# Mutations in a nanobody against a *Caballeronia arvi* reductase C-terminal domain-containing protein

Target, the reductase C-terminal domain-containing protein from *Caballeronia arvi*: MAGIPRAGDAVFARTSPEDSGATVLHVRGDLLVGVETINRPRNFLLARTAINRGQRLDVDLFGQGAQPLNAALL

Starting nanobody (numbered sequentially along the chain): QVQLQESGGGLVQAGGSLRLSCAASGSDRPLEAMGWYRQAPGKQRELVAHSKKDGTTYYADSVKGRFTISRDNAKNTVYLQMNSLKPEDTAVYYCNAFELTASRRLEKYWGQGTQVTVSS

Structure prediction before any mutation:
């Protein structure tokens, strides 16, 4: 877990049954404010950096499910 | 309102190069990100490249090493240098941009598109 999510933040989740991987993003407006991962260390590092820098997320792109996290980080 | 105008498309032989430009107008703030999508006939629009707010970039795997995105913040203009073009790069290329408004909301904008055709 990185970041400080709050009640009311939007949650976007991806799971991969093949390797039990998961990435959960917490978004306030467009701002990435939290991340939780299972078996996804690259996504964790990317999201932690994005949270620390105050980066915003293209939620429509991430929500489509096919694009890597780095593609949706602005 | 932000308006995006693409230019630089055209017909080119495989192995050739093109440089796309996209100028943004109508914003008094730096844009958060600018980038390029493309859409081939019968396919979904796909992200090609982004130039992010912090100056870092993203490229789709299909274009890495061949395409280079660059940005001139003083002109609010983004460029896509496309080298070693292949027929599968044939598509309408769309500029996109994000503006953070005074109310701190992201607004997403699209250009009208420019056709790139790569002949074999």
């Amino acid at each position: 877990m990185a970041g400080i999510p709050r009640a009311g933040d939007a949650v976007f989740a991806r799971t991969s049954p093949e390797d039990s991987g998961a990435t959960v993003l917490h978004v306030r407006g467009d701002l990435l404010v939290g991340v939780e991962t299972i078996n996804r260390p690259r996504n964790f590092l990317l999201a932690r950096t994005a949270i620390n820098r105050g980066q915003r997320l293209d939620v429509d792109l991430f929500g489509q499910g096919a694009q890597p996290l780095n593609a949706a980080l602005l | 309102q932000v308006q995006l105008q693409e230019s630089g498309g055209g017909l080119v032989q495989a192995g050739g190069s093109l440089r796309l430009s996209c100028a943004a107008s109508g914003s008094d703030r730096p844009l958060e990100a600018m980038g390029w999508y493309r859409q081939a006939p019968g396919k979904q629009r796909e992200l090609v490249a982004h130039s992010k707010k912090d100056g870092t970039t993203y490229y789709a795997d299909s274009v890495k090493g061949r395409f280079t995105i660059s940005r001139d913040n003083a002109k609010n203009t983004v460029y896509l240098q496309m080298n070693s073009l292949k027929p599968e790069d044939t598509a309408v290329y769309y500029c996109n941009a994000f503006e953070l408004t005074a109310s701190r909301r992201l607004e997403k904008y699209w250009g009208q598109g420019t056709q790139v055709t790569v002949s074999s």

All structures and binding outcomes here were predicted by computer, and none was measured.

## Candidate 1: p.Leu106Ile

The mutation p.Leu106Ile, in the binder's CDR3 loop, was predicted to impair binding. In the parent sequence, Leu106 rested against target Asp30 and Arg56, and its backbone hydrogen-bonded to Asp30. The isoleucine candidate could not be placed reliably on the target. Isoleucine branches closer to the backbone than leucine does, which may have disturbed that fit, and Leu106 was kept.

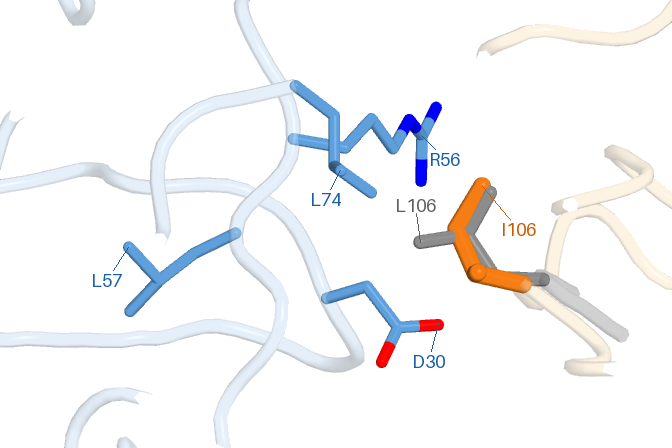
Binder p.Leu106Ile, with the old side chain in gray, the new one in orange, and target Asp30, Arg56, Leu57 and Leu74 in blue. These views use one predicted model apiece and draw its polar contacts as dashes; the text follows the consensus of the predictions, so the two can differ.

## Candidate 2: p.Leu106Asn

Predicted affinity decreased with p.Leu106Asn, and the parent sequence stood. No dependable binding geometry emerged for this candidate. Asparagine is close to leucine in size but polar, so it was probably a poorer partner for the nonpolar portions of target Asp30 and Arg56. Even charged residues offer such surface, especially along the stalk of an arginine.

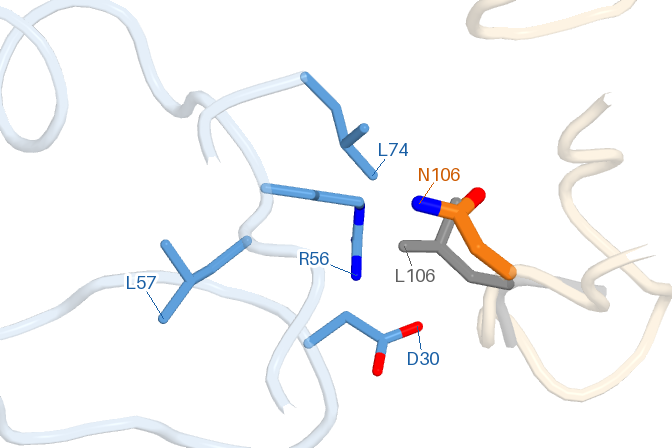
Binder p.Leu106Asn with target Asp30, Arg56, Leu57 and Leu74.

## Candidate 3: p.Arg104Tyr

The CDR3 mutation p.Arg104Tyr was predicted to be tolerated, with no clear gain, and was not adopted. Binder Arg104 had held its positive charge near that of target Arg56, whereas tyrosine only grazed that residue. Removing a like charge might be expected to help, so the result suggested that this repulsion had cost little.

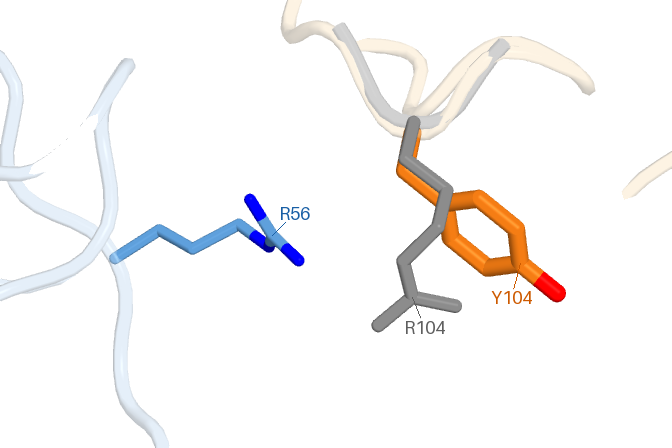
Binder p.Arg104Tyr with target Arg56.

## Candidate 4: p.Leu106Trp

The predicted effect of p.Leu106Trp was strongly negative, so leucine stayed. Where Leu106 had fitted against target Asp30 and Arg56, tryptophan yielded no trustworthy arrangement of the complex. Its rigid double ring may have been too bulky for the space, which would also have threatened the backbone hydrogen bond to Asp30.

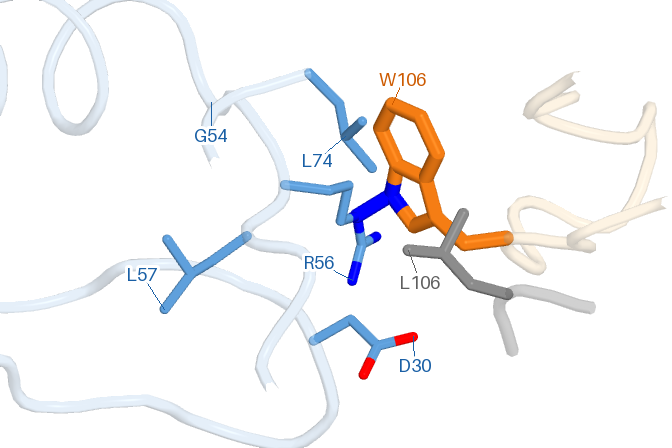
Binder p.Leu106Trp with target Asp30, Gly54, Arg56, Leu57 and Leu74.

## Candidate 5: p.Arg104Asp

With p.Arg104Asp, predicted affinity was essentially unchanged, and the parent sequence was retained. Reversing the binder's charge turned the like-charge pairing with target Arg56 into a salt bridge. An ion pair must repay the cost of shedding water, and this one may only have broken even. Positive, neutral and negative side chains had now fared alike here.

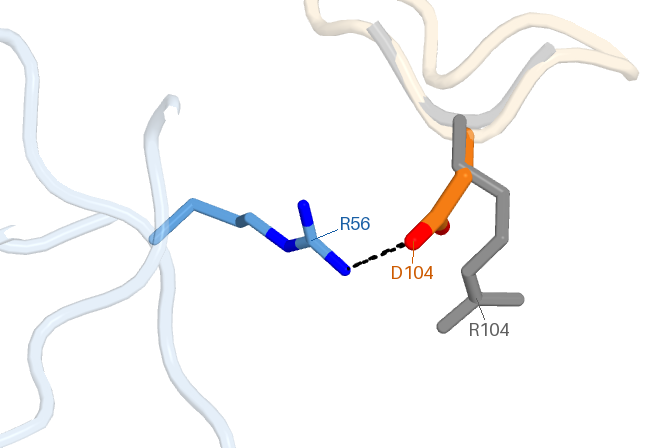
Binder p.Arg104Asp with target Arg56.

## Candidate 6: p.Lys108His

In CDR3, p.Lys108His was predicted to be severely damaging and was discarded. Binder Lys108 had formed a salt bridge with target Asp58, while the histidine candidate's position on the target was uncertain. Histidine is shorter than lysine and mostly uncharged at neutral pH, so it probably lacked both the reach and the charge for this acidic site.

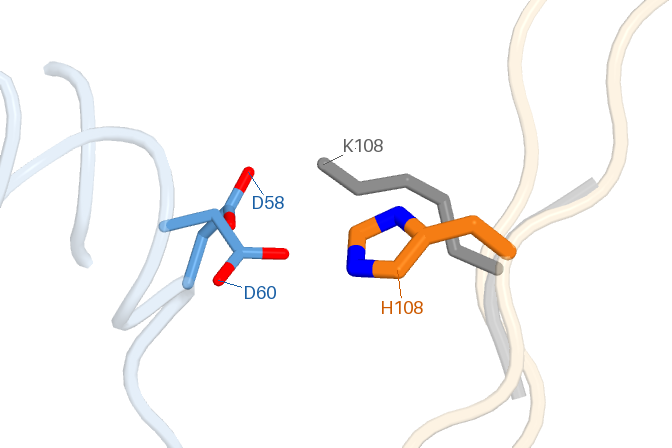
Binder p.Lys108His, overlaid on the parent's pose, with target Asp58 and Asp60.

## Candidate 7: p.Asp54Glu

The predicted effect of p.Asp54Glu, in CDR2, was neutral, leaving the parent sequence in place. Binder Asp54 had made a salt bridge with target Arg53. Glutamate, with the same charge on a longer arm, merely brushed target Arg53, Gln55 and Leu74. Since the bridge disappeared without an evident penalty, it probably contributed little.

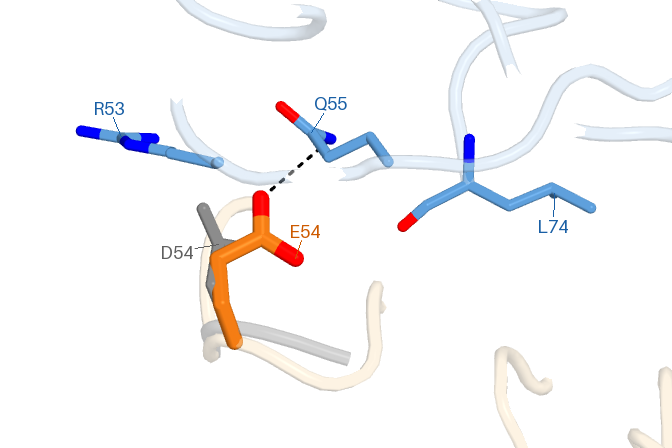
Binder p.Asp54Glu with target Arg53, Gln55 and Leu74.

## Candidate 8: p.Leu100Val

The CDR3 mutation p.Leu100Val left predicted binding about the same and was not carried forward. Valine lay against target Arg56, as leucine had, and binder Leu106 gained a contact with target Leu74. A smaller aliphatic side chain apparently supplied enough nonpolar surface at position 100.

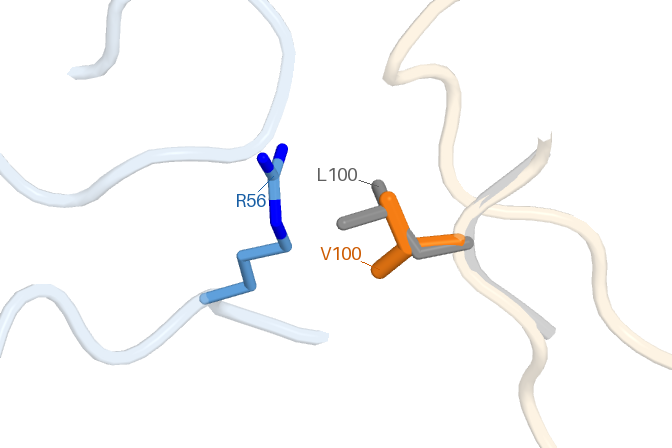
Binder p.Leu100Val with target Arg56.

## Candidate 9: p.Leu100Gln

At the same position, p.Leu100Gln was predicted to diminish binding, and leucine remained. The modelled complex was too uncertain to show what replaced the packing against target Arg56. Set beside the tolerated valine, the result suggested that a polar amide suited this spot less well than a compact hydrocarbon.

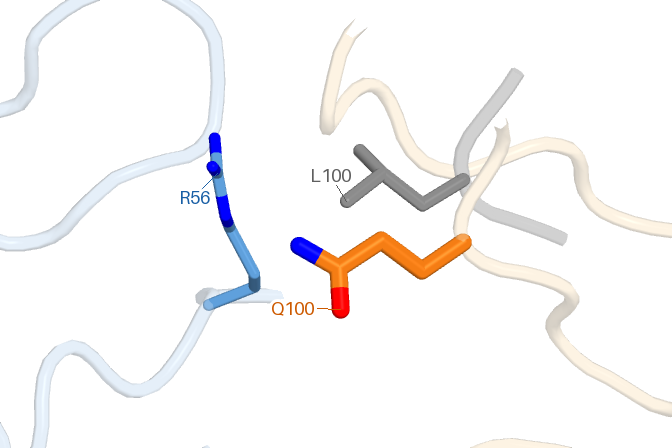
Binder p.Leu100Gln with target Arg56.

## Candidate 10: p.Tyr58Gln

Predicted affinity decreased sharply with the CDR2 mutation p.Tyr58Gln, which was dropped. Binder Tyr58 had lain across target Pro68, Asn70 and Ala71, but the glutamine candidate had no reliable placement. Aromatic rings often pack well against proline, and a flexible amide probably could not replace that broad, flat surface.

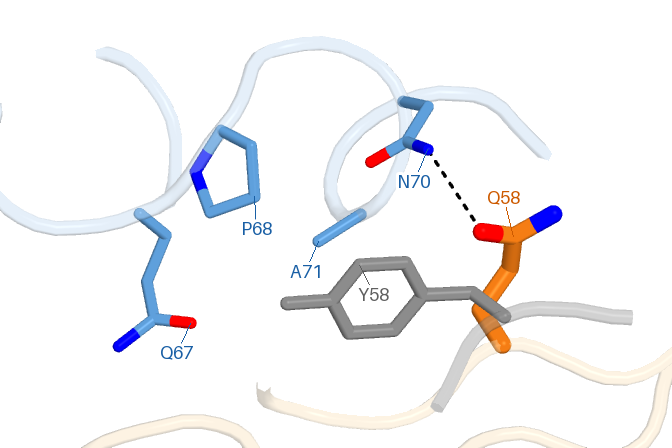
Binder p.Tyr58Gln with target Gln67, Pro68, Asn70 and Ala71.

## Candidate 11: p.Lys52His

Also in CDR2, p.Lys52His was predicted to be damaging, so lysine was kept. Binder Lys52 had hydrogen-bonded to the backbone of target Asn70 and Leu73 and to the Asn70 side chain, while leaning on Leu73 and Leu74. Histidine left the binding geometry unresolved. Its short ring probably could not reproduce lysine's combination of a nonpolar stalk and a hydrogen-bonding tip.

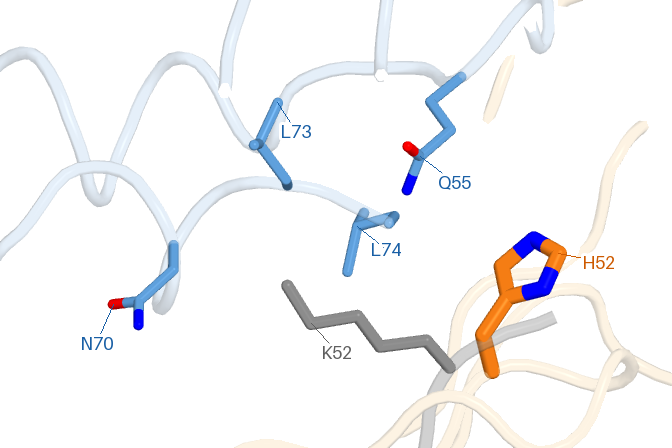
Binder p.Lys52His with target Gln55, Asn70, Leu73 and Leu74.

## Candidate 12: p.Glu107Lys

The CDR3 mutation p.Glu107Lys was predicted to boost binding, and this candidate became the parent sequence. Neither glutamate nor lysine made a persistent contact with the target. Elsewhere, binder His50 gained packing against target Ala71 and a hydrogen bond to the Leu73 backbone, and binder Arg105 settled against target Gly29. The charge reversal may have acted indirectly, by shifting the loop or by improving its attraction to the target's aspartates, but the contacts did not establish a cause.

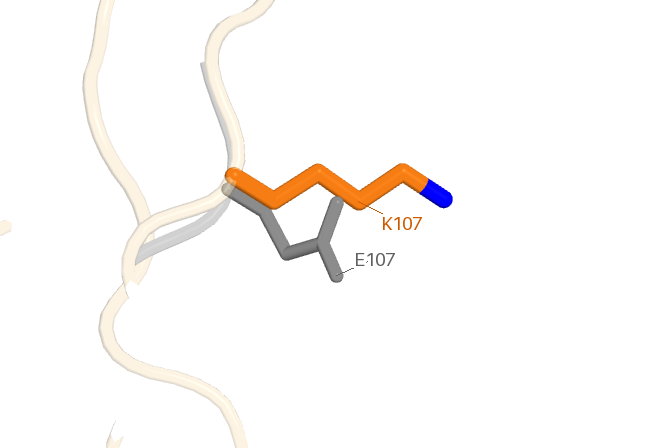
Binder p.Glu107Lys, with no target residue near enough to be drawn.

## Candidate 13: p.Arg105His

Relative to the new parent sequence, p.Arg105His in CDR3 had a negative predicted effect and was rejected. Binder Arg105 had nestled against target Gly29 and Asp30, forming a salt bridge with the latter. Histidine made only glancing contact with Asp30, and binder His50 lost its hydrogen bond to the target Leu73 backbone. The length and charge of arginine probably both mattered here.

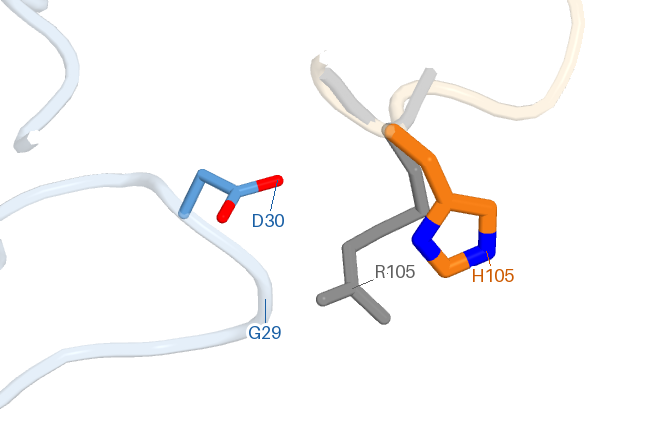
Binder p.Arg105His with target Gly29 and Asp30.

## Candidate 14: p.Leu100Trp

The mutation p.Leu100Trp was predicted to impair binding greatly, and the parent sequence stood. Binder Leu100 had sat against target Arg56, whereas tryptophan gave no credible model of the complex. Although tryptophan can stack on arginine, its bulk probably did not fit here. Of the residues tried at this position, the modest aliphatic ones fared best.

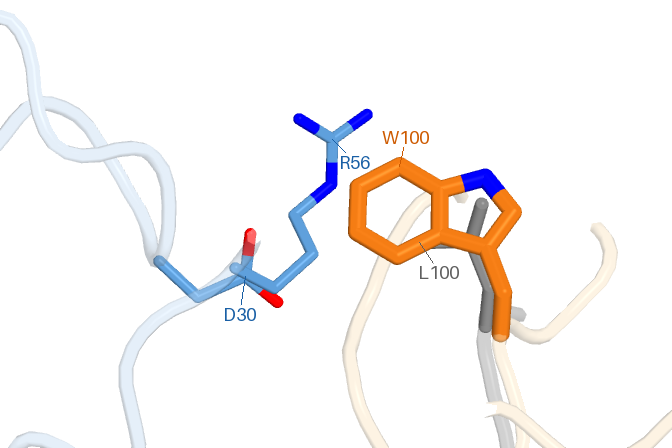
Binder p.Leu100Trp with target Asp30 and Arg56.

## Candidate 15: p.Ala33Val

Predicted affinity increased with the CDR1 mutation p.Ala33Val, which joined p.Glu107Lys in the parent sequence. Both alanine and valine touched target Leu74, and the larger valine may have filled the space beside it more completely.

The wider interface also shifted. Binder framework residue Leu47 gained packing against target Leu61 and a backbone hydrogen bond to Gln67, and the backbone of binder Arg104 bonded to target Arg56. In exchange, binder His50 lost its packing with target Ala71 and its bond to the Leu73 backbone, and binder Lys52 lost its bond to the target Asn70 backbone. The gain may therefore have reflected a reseating of the nanobody as well as local packing.

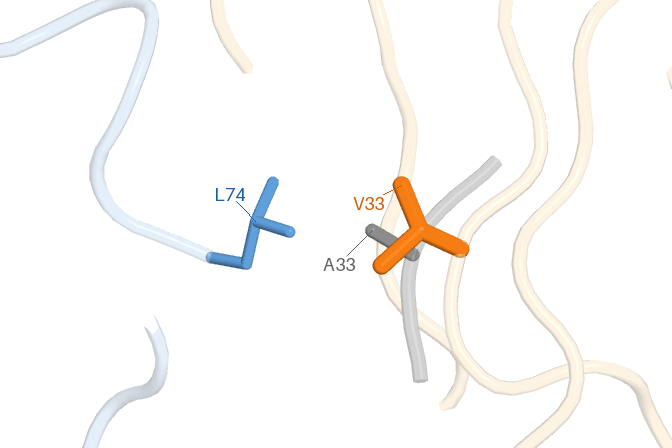
Binder p.Ala33Val with target Leu74.

## Candidate 16: p.Leu106Phe

For p.Leu106Phe, the predicted effect was strongly negative, and leucine was again retained. Phenylalanine preserved the backbone hydrogen bond to target Asp30 and the contact with Arg56, but its packing moved from Asp30 to Leu74. Binder Leu100 also lost its contact with target Arg56, suggesting that the ring had disturbed its neighbours. As with tryptophan, extra hydrophobic bulk seemed unable to substitute for leucine's shape.

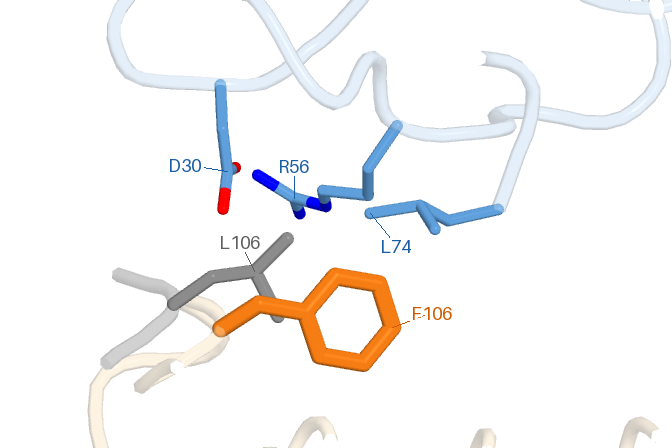
Binder p.Leu106Phe with target Asp30, Arg56 and Leu74.

## Candidate 17: p.Phe98Arg

The CDR3 mutation p.Phe98Arg was predicted to diminish binding markedly and was set aside. Binder Phe98 had pressed against target Asp58 and Leu74, but the arginine candidate could not be positioned with confidence. Arginine could in principle have paired with Asp58, yet losing the ring's packing and placing a charge beside Leu74 probably outweighed any such attraction.

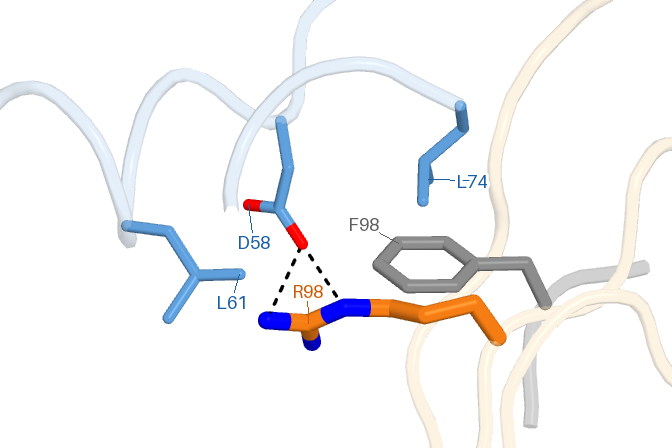
Binder p.Phe98Arg with target Asp58, Leu61 and Leu74.

## Candidate 18: p.Lys108Arg

The mutation p.Lys108Arg was predicted to be advantageous and was adopted. In the parent sequence, binder Lys108 by now formed salt bridges with target Asp58 and Asp60, and arginine kept the same partners, so the contacts alone did not explain the gain. Arginine's broad guanidinium group may have spanned the carboxylates with better geometry. This fitted the histidine result, which had also pointed to a need for reach and positive charge.

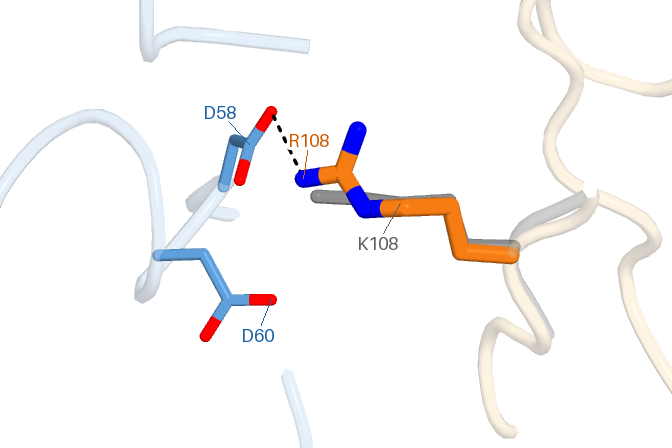
Binder p.Lys108Arg with target Asp58 and Asp60.

## The design carrying p.Ala33Val + p.Glu107Lys + p.Lys108Arg

The best design overall combined p.Ala33Val + p.Glu107Lys + p.Lys108Arg. Together they were predicted to improve binding greatly over the starting nanobody, although confidence in the modelled interface was moderate.

Final sequence: QVQLQESGGGLVQAGGSLRLSCAASGSDRPLEVMGWYRQAPGKQRELVAHSKKDGTTYYADSVKGRFTISRDNAKNTVYLQMNSLKPEDTAVYYCNAFELTASRRLKRYWGQGTQVTVSS

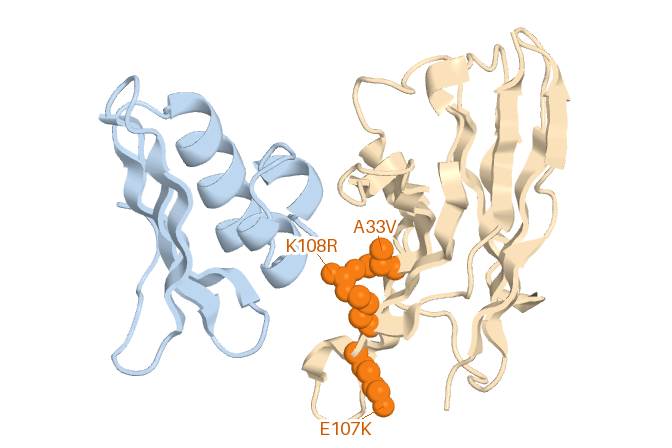
The whole final complex, with the target in pale blue, the binder in pale orange, and the side chains changed by p.Ala33Val + p.Glu107Lys + p.Lys108Arg as orange spheres.

## What this target wanted from a binder

The predictions favored long, positive CDR3 side chains facing the target's aspartates: binder Arg105 at Asp30, and Arg108 at Asp58 and Asp60. Lysine was also preferred to glutamate at binder position 107, without a lasting contact.

They also favored closely fitted packing. Binder Val33, Lys52 and Phe98 gathered around target Leu74, with Lys52 bonding to its backbone, while the ring of binder Tyr58 covered target Asn70 and Ala71. Leucine outdid every replacement at binder position 106, and position 100 accepted leucine or valine. Binder framework residues Tyr37, Gln44, Arg45 and Leu47 made further contacts, but their importance went untested.

The changes to avoid in the binder, according to the predictions, were aromatic bulk at 100 or 106, polar amides at 58, 100 or 106, arginine at 98, and histidine at 52, 105 or 108. Positions 54 and 104 were indifferent to the mutations tried, even when a salt bridge was lost or gained.